# Nanobody design against ribosomal protein L7AE

The target was the large-subunit ribosomal protein L7AE from Oenococcus, possibly one domain of it.

Target sequence: MAKRAGFLVSGQTVVERAIRKQKISMVIIANDASENTKKDFEDLIRERITIVNQFSSTEISQAIGQTRKILGISDPGITKQIKELLKEVTL

Starting nanobody, numbered sequentially rather than by an antibody scheme: QVQLQESGGGLVQPGGSLRLSCAASGFNGLPLRESWVRQAPGEGREWVSVINILGGRRYYVDSVKGRFTIARDNVKNTLYLLMDSLKSDDTAVYYCAKLALSLSGKLKYYWGQGTQVTVSS

Predicted starting complex, target first:
């Protein structure tokens, strides 16, 4: 069973399904995921959703308490906050 | 309970080097931004260096550029500050600060307890 914490879904199949239903605003893909997995998500998303790949599978799994390489964020507010952090270039 | 603990501080002569480390316990969250902040006696906090995990960008306050390096070991989930060419003006308590997305959906800052760096002859 994939993790659902109100704003978060996890696991490749669950996240792919949620993307197709337009429920995902950001995807986090482990930087050590296979190139085929990365390409599959890039093809599915076609730049409509931000992809983040700076975290290892260890970091992702530790954050959610189970072994996972793929997360989807379903809360647009949380996505907006993360995107604002990406724009900051000064201390 | 989330705890960040800095280590690697100490007494060093001018021109010396130190490596600070920041370890986390009880931390369940996706780190987005990690920082070193210092505070000298009687002064406000100064943001020394920042790493944006999502963008991979690193920033340094001007007074430490070329002397300090922020680094992250993604395998160990450990934040470092490599300090070279230390000066008396670098004397301060150094804090690790992490902004993370918790499992509850909150973006929260977590702060360490600090480690003293003293640069003195």
């Amino acid at each position: 069973m994939a993790k659902r914490a109100g704003f978060l879904v996890s696991g490749q199949t669950v996240v792919e399904r949620a993307i197709r239903k337009q429920k995902i605003s950001m995807v986090i893909i482990a930087n050590d995921a296979s190139e085929n997995t990365k390409k599959d998500f890039e093809d599915l998303i076609r730049e409509r959703i931000t992809i983040v790949n700076q975290f290892s599978s260890t970091e992702i799994s530790q954050a959610i308490g189970q072994t996972r390489k793929i997360l989807g964020i379903s809360d647009p507010g949380i996505t907006k906050q993360i995107k604002e952090l990406l724009k900051e270039v000064t201390l | 309970q989330v705890q960040l603990q800095e280590s690697g501080g100490g007494l060093v002569q001018p021109g010396g080097s130190l490596r600070l480390s920041c370890a986390a316990s009880g931390f369940n969250g996706l780190p987005l931004r990690e920082s070193w902040v210092r505070q000298a006696p009687g002064e406000g906090r100064e943001w020394v260096s920042v790493i944006n995990i999502l963008g991979g960008r690193r920033y340094y306050v001007d007074s430490v550029k070329g002397r300090f390096t922020i680094a992250r070991d993604n395998v160990k989930n450990t934040l470092y500050l490599l300090m070279d060419s230390l000066k008396s003006d670098d004397t301060a308590v150094y804090y690790c600060a992490k902004l993370a997305l918790s499992l509850s959906g909150k973006l929260k800052y977590y702060w360490g307890q600090g480690t003293q760096v003293t640069v003195s002859s």

All structures and binding outcomes described here were computed, and none was measured.

## Round 1: I53V

I53V, in CDR2, was predicted to be neutral, so the starting design remained the running best. Valine lay against the target's Phe55 as isoleucine had, suggesting that the extra methyl group added little.

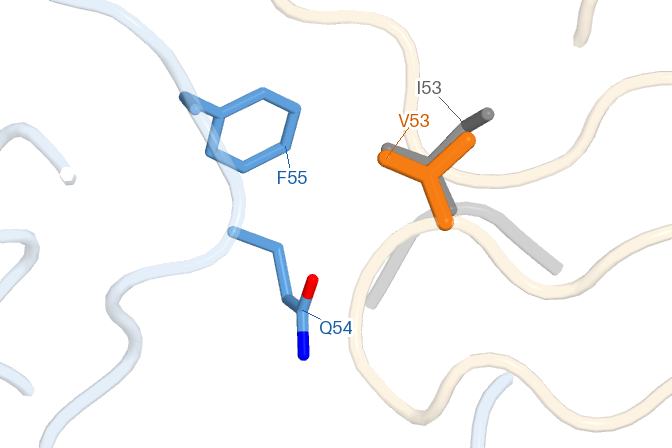
I53V beside target Gln54 and Phe55, with the old side chain in gray, the new one in orange and target residues in blue. The close-ups each come from a single predicted structure, whose polar contacts are dashed; the text goes by what most predictions agree on, which may be fewer bonds.

## Round 2: L99D

L99D, in CDR3, was computed to be unfavorable and was dropped. Leu99 had rested on the target's Leu85, and with aspartate the binder could not be placed reliably. Burying a charge against a leucine probably carried a cost.

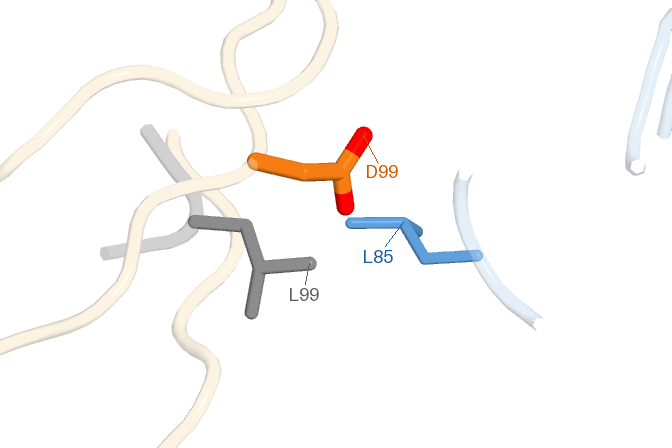
L99D next to target Leu85.

## Round 3: L107S

The CDR3 change L107S gave a poorer predicted binder and was discarded. Leu107 had leaned on Gln81 in a target helix, whereas the serine variant had no dependable pose. A small polar side chain may have covered too little of that helix.

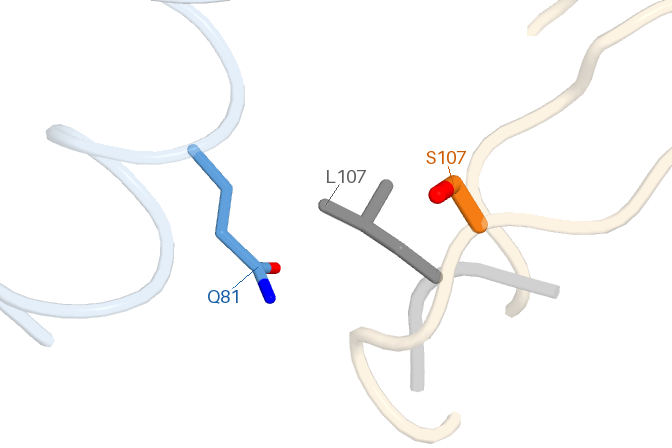
L107S next to target Gln81.

## Round 4: L107F

L107F was predicted to be advantageous and became the running best. Where leucine had met the target's Gln81, phenylalanine also reached Ile82 and Leu85. Covering this nonpolar surface apparently outweighed the loss of a hydrogen bond from the binder's Asn52 to the backbone of target Glu88.

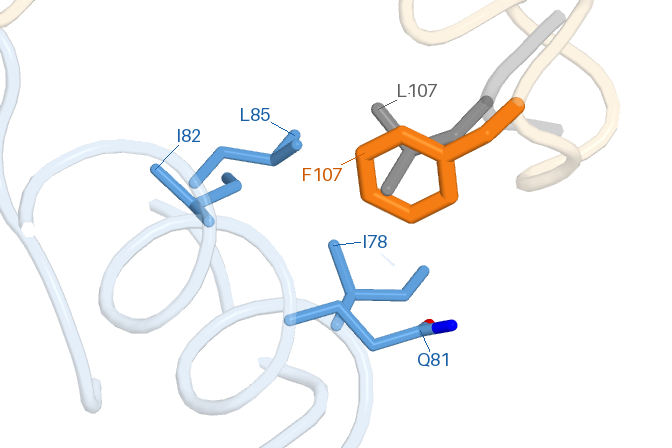
L107F among target Ile78, Gln81, Ile82 and Leu85.

## Round 5: L103M+G105L

L103M+G105L, both in CDR3, was predicted to be severely damaging and was rejected. Leu103 had contacted the target's Ile64, and Gly105 had grazed its Phe7 and Ile78. The variant yielded no trustworthy pose. Replacing glycine may have crowded the interface or strained the loop, but the methionine could also have been responsible.

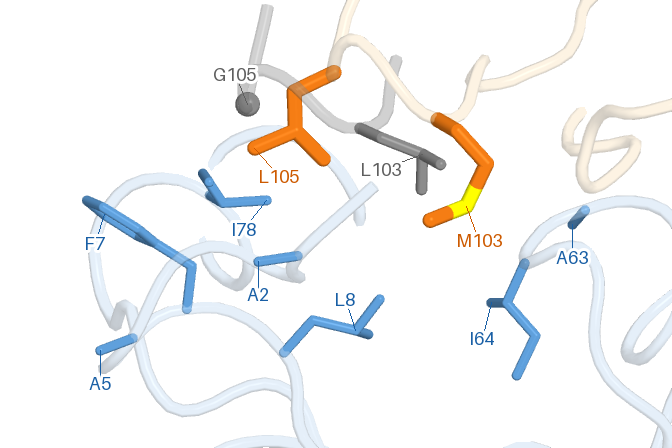
L103M+G105L with nearby target residues, including Phe7, Ile64 and Ile78.

## Round 6: L54E+F107D

L54E+F107D made a far poorer predicted binder and was not kept. Leu54 in CDR2 had nestled among the target's Phe55, Ile82 and Leu86, while Phe107 had covered its Gln81, Ile82 and Leu85. No reliable pose emerged, plausibly because carboxylates would have to shed water to face these largely nonpolar patches.

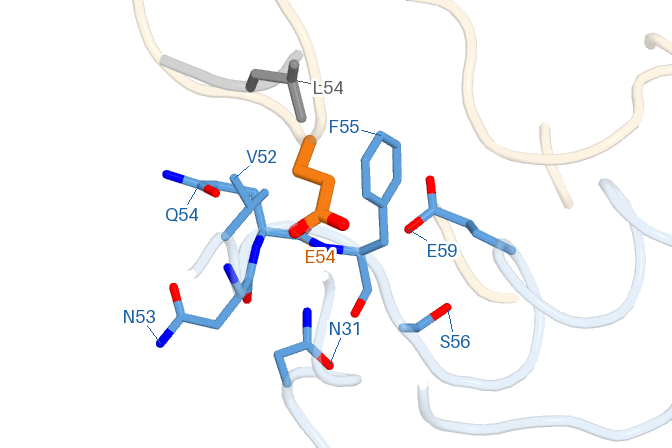
L54E laid onto the earlier design's pose, near target residues including Val52, Gln54 and Phe55.

## Round 7: L54H+L103E

L54H+L103E was computed to be unfavorable, leaving the running best unchanged. His54 met the target's Gln54 instead of the Phe55, Ile82 and Leu86 that leucine had engaged. Glu103 gave up target Ile64 and only skimmed Lys3, Arg4 and Phe7. The binder's Asn52 gained a hydrogen bond to the backbone of target Leu86, but this seemingly did not repay the lost hydrophobic contact.

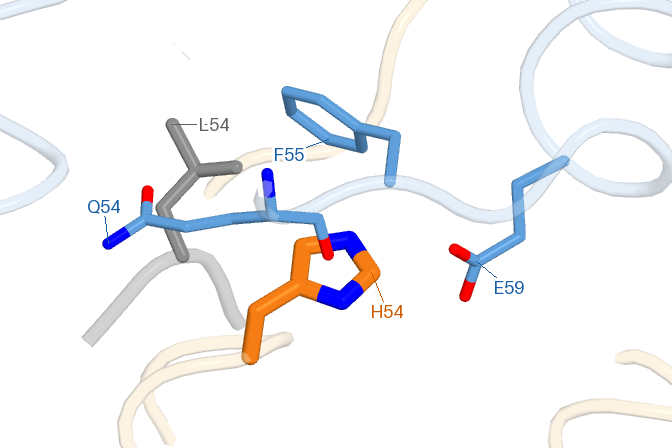
L54H near target Gln54, Phe55 and Glu59, with the old binder laid onto the new pose.

## Round 8: I53V

I53V, now in the L107F background, was predicted to be tolerated without benefit and was not adopted. Either side chain touched the target's Phe55. The binder's Leu54 lost contact with target Ile82, at no evident cost.

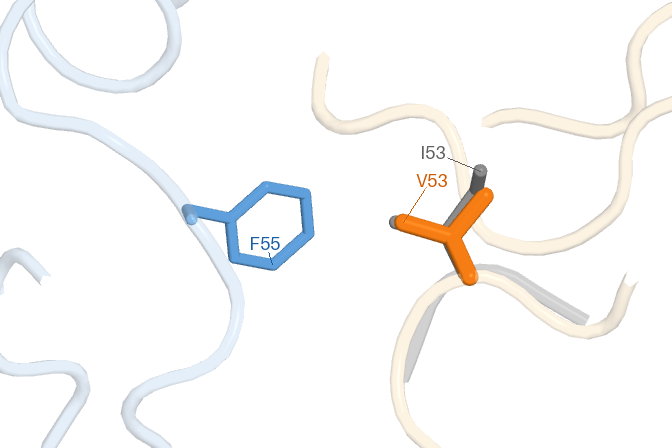
I53V against target Phe55.

## Round 9: G55I+G56N

The CDR2 pair G55I+G56N was computed to be favorable and joined L107F in the running best. Gly55 had only brushed the target's Leu86, and isoleucine settled against it. Position 56 went from no lasting contact to a light touch on target Gln54, and the binder's Leu54 picked up target Leu85. Fuller packing or a stiffer loop could explain the gain, which could not be assigned to either change alone.

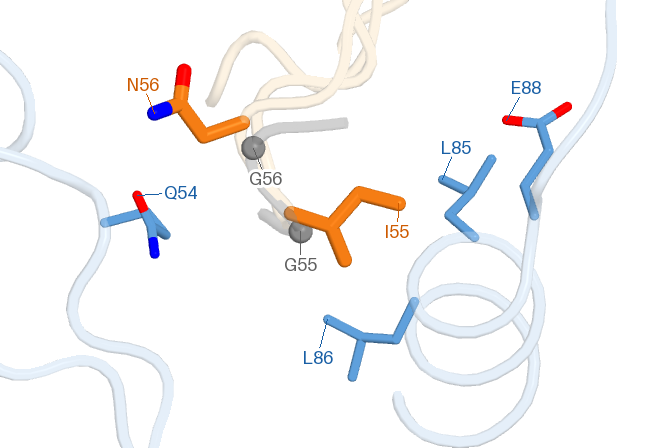
G55I+G56N with target Gln54, Leu85, Leu86 and Glu88.

## Round 10: L32V

L32V, in CDR1, produced a poorer predicted binder and was set aside. Valine preserved the contact with the target's Leu85, but the binder's Phe107 came away from target Ile78 and Ile82. The shorter, beta-branched residue may have altered how the neighboring CDR3 sat.

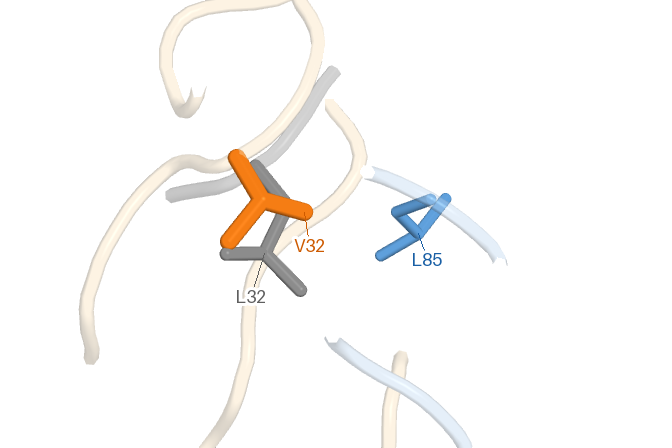
L32V beside target Leu85.

## Round 11: L32D+L99I

L32D+L99I was computed to be highly unfavorable and was dropped. Both leucines had pressed against the target's Leu85, and the variant could not be positioned with confidence. A charge beside Leu85 was a likely cause, as in round 2, although the effect of L99I was not separated.

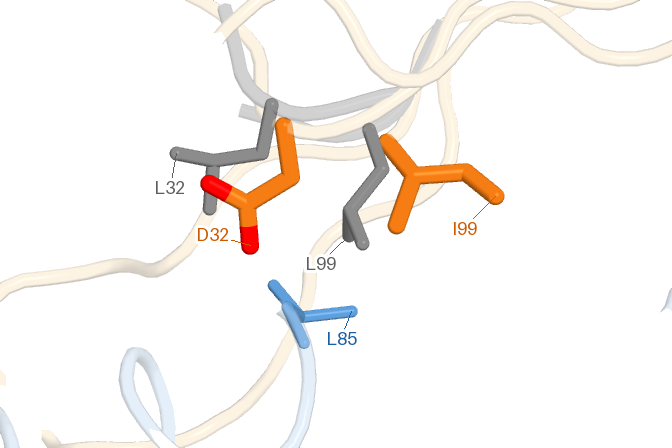
L32D+L99I laid onto the earlier design's pose, beside target Leu85.

## Round 12: L32I+I55F

L32I+I55F was predicted to be damaging, and the running best stood. Unlike leucine, Ile32 made no consistent contact with the target's Leu85. The new phenylalanine kept target Leu86 and added Thr50.

Elsewhere, the binder's Asn52 and Leu54 let go of target Leu85, and its Tyr59 left target Thr90. In exchange, binder Leu30 reached target Ile28, binder Trp47 reached target Leu91, and binder Arg33 hydrogen-bonded to the Leu85 backbone. Looser packing around Leu85 may have outweighed these additions.

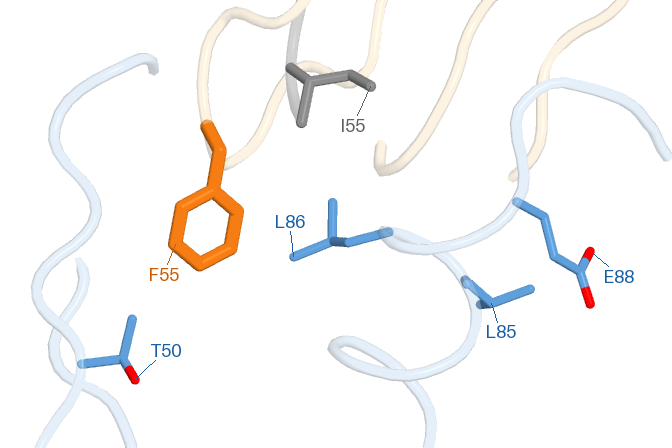
I55F with target Thr50, Leu85, Leu86 and Glu88.

## Round 13: I55M

I55M gave a poorer predicted binder and was rejected. Isoleucine had rested on the target's Leu86, whereas methionine found no stable partner. The binder's Leu32, Asn52 and Leu54 all lost their interactions with target Leu85, although Phe107 gained that residue and Trp47 gained target Leu91. The more flexible side chain perhaps held CDR2 less firmly.

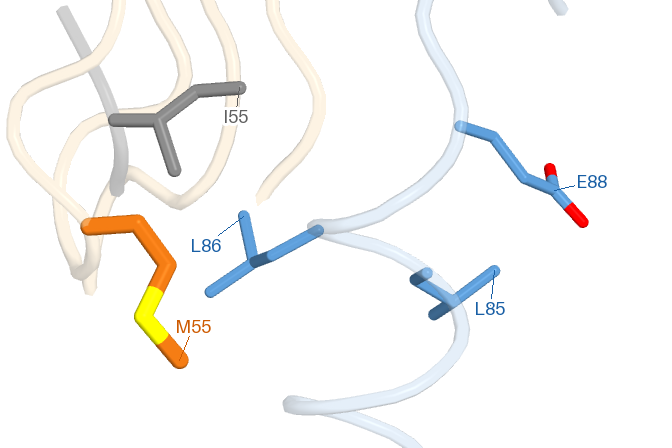
I55M near target Leu85, Leu86 and Glu88.

## Round 14: I53V+Y59I

I53V+Y59I, both in CDR2, was predicted to be strongly advantageous and became the running best. Val53 stayed on the target's Phe55. Tyr59 had lain along Val89, Thr90 and Leu91 of the target's C-terminal tail, and isoleucine extended this to Glu88.

The binder's Trp47 met target Leu91, its Asn52 regained the hydrogen bond to the Glu88 backbone, and its Asn56 closed on target Gln54, while its Ile55 left target Leu86. Because I53V alone had been neutral in earlier backgrounds, Y59I was the likelier contributor, possibly by letting the tail sit closer.

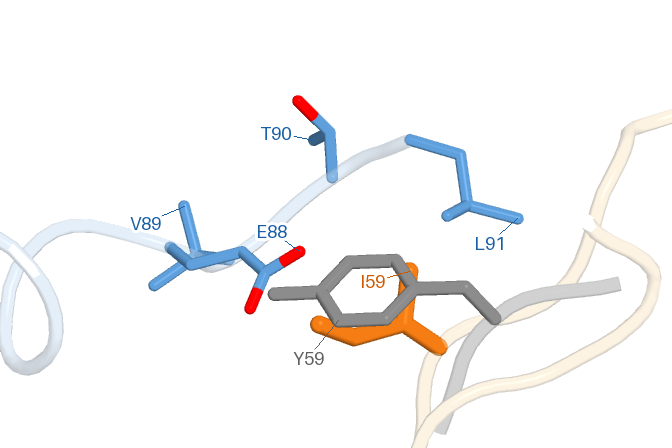
Y59I along target Glu88, Val89, Thr90 and Leu91.

## Round 15: N56E+L101V

N56E+L101V was computed to be very unfavorable and was discarded. Glu56 still touched the target's Gln54, but in CDR3 the shorter Val101 held target Phe7 and lost Ile78. The binder also lost Arg33's packing and Asn52's hydrogen bond at target Glu88, along with Asn74's hydrogen bond to target Glu59.

New contacts from binder Leu32, Val50 and Ile55 to target Ile82, Leu91 and Leu86, respectively, did not compensate. The added charge, the reduced reach or both may have shifted the interface.

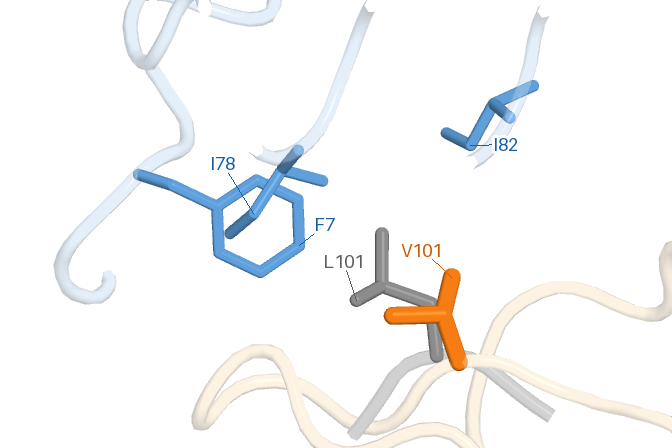
L101V with target Phe7, Ile78 and Ile82.

## Round 16: N56D+I59Y

N56D+I59Y yielded a much poorer predicted binder and was not kept. Asp56 made only glancing contact with the target's Gln54. The restored tyrosine still lay along the target's tail, but hydrogen-bonded to the Glu88 backbone instead of packing against that residue.

The binder's Trp47, Asn52 and Arg57 lost interactions with target Leu91, Glu88 and Val89, respectively, while its Val50 and Ile55 gained target Leu91 and Leu86. This partial reversal of round 14 was consistent with isoleucine suiting position 59, though the aspartate may have shared the blame.

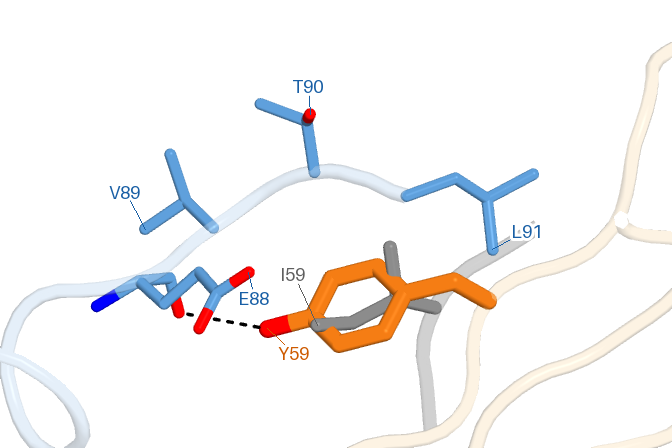
I59Y along target Glu88, Val89, Thr90 and Leu91.

## Final design: I53V+G55I+G56N+Y59I+L107F

The design from round 14 was the best overall. It was a far better predicted binder than the start, with a confidently modelled interface.

Final sequence: QVQLQESGGGLVQPGGSLRLSCAASGFNGLPLRESWVRQAPGEGREWVSVINVLINRRIYVDSVKGRFTIARDNVKNTLYLLMDSLKSDDTAVYYCAKLALSLSGKFKYYWGQGTQVTVSS

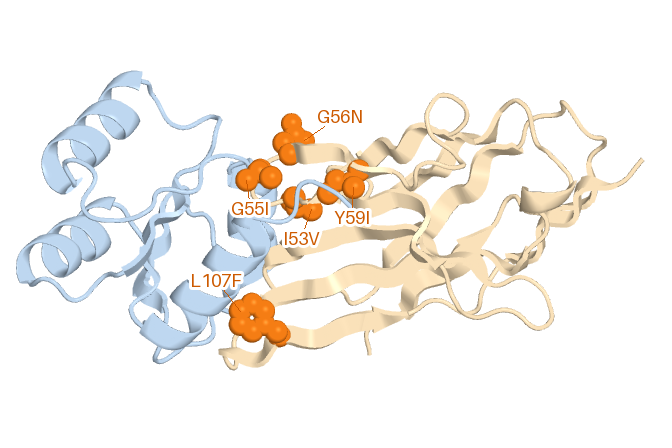
The final complex, with the target in pale blue, the binder in pale orange and side chains that differ from the start as orange spheres.

## What the predictions favored

The predictions favored hydrophobic coverage of the target helix running through Ile78, Ile82, Leu85 and Leu86. In the binder, this meant leucines at 32, 54, 99 and 101, and phenylalanine over leucine or serine at 107. Nearby, binder Leu103 covered target Ile64, and binder Leu30, Pro31 and either valine or isoleucine at 53 covered target Phe55. Isoleucine and asparagine were jointly preferred to glycines at binder positions 55 and 56.

Along the target's tail, the favored arrangement combined packing by binder Ile59 and Trp47, hydrogen bonds from Asn52 and Arg57 to the target backbone, and a salt bridge from Arg33 to target Glu88. Framework Arg72 and Asn74 engaged target Glu59. Of these binder positions, only 59 was varied.

The predictions argued against acidic or small polar residues at the hydrophobic contacts. Every variant that added an aspartate or glutamate fared worse, although only L99D tested one alone. Shape mattered too, since even the nonpolar swaps L32V and I55M were computed to be unfavorable.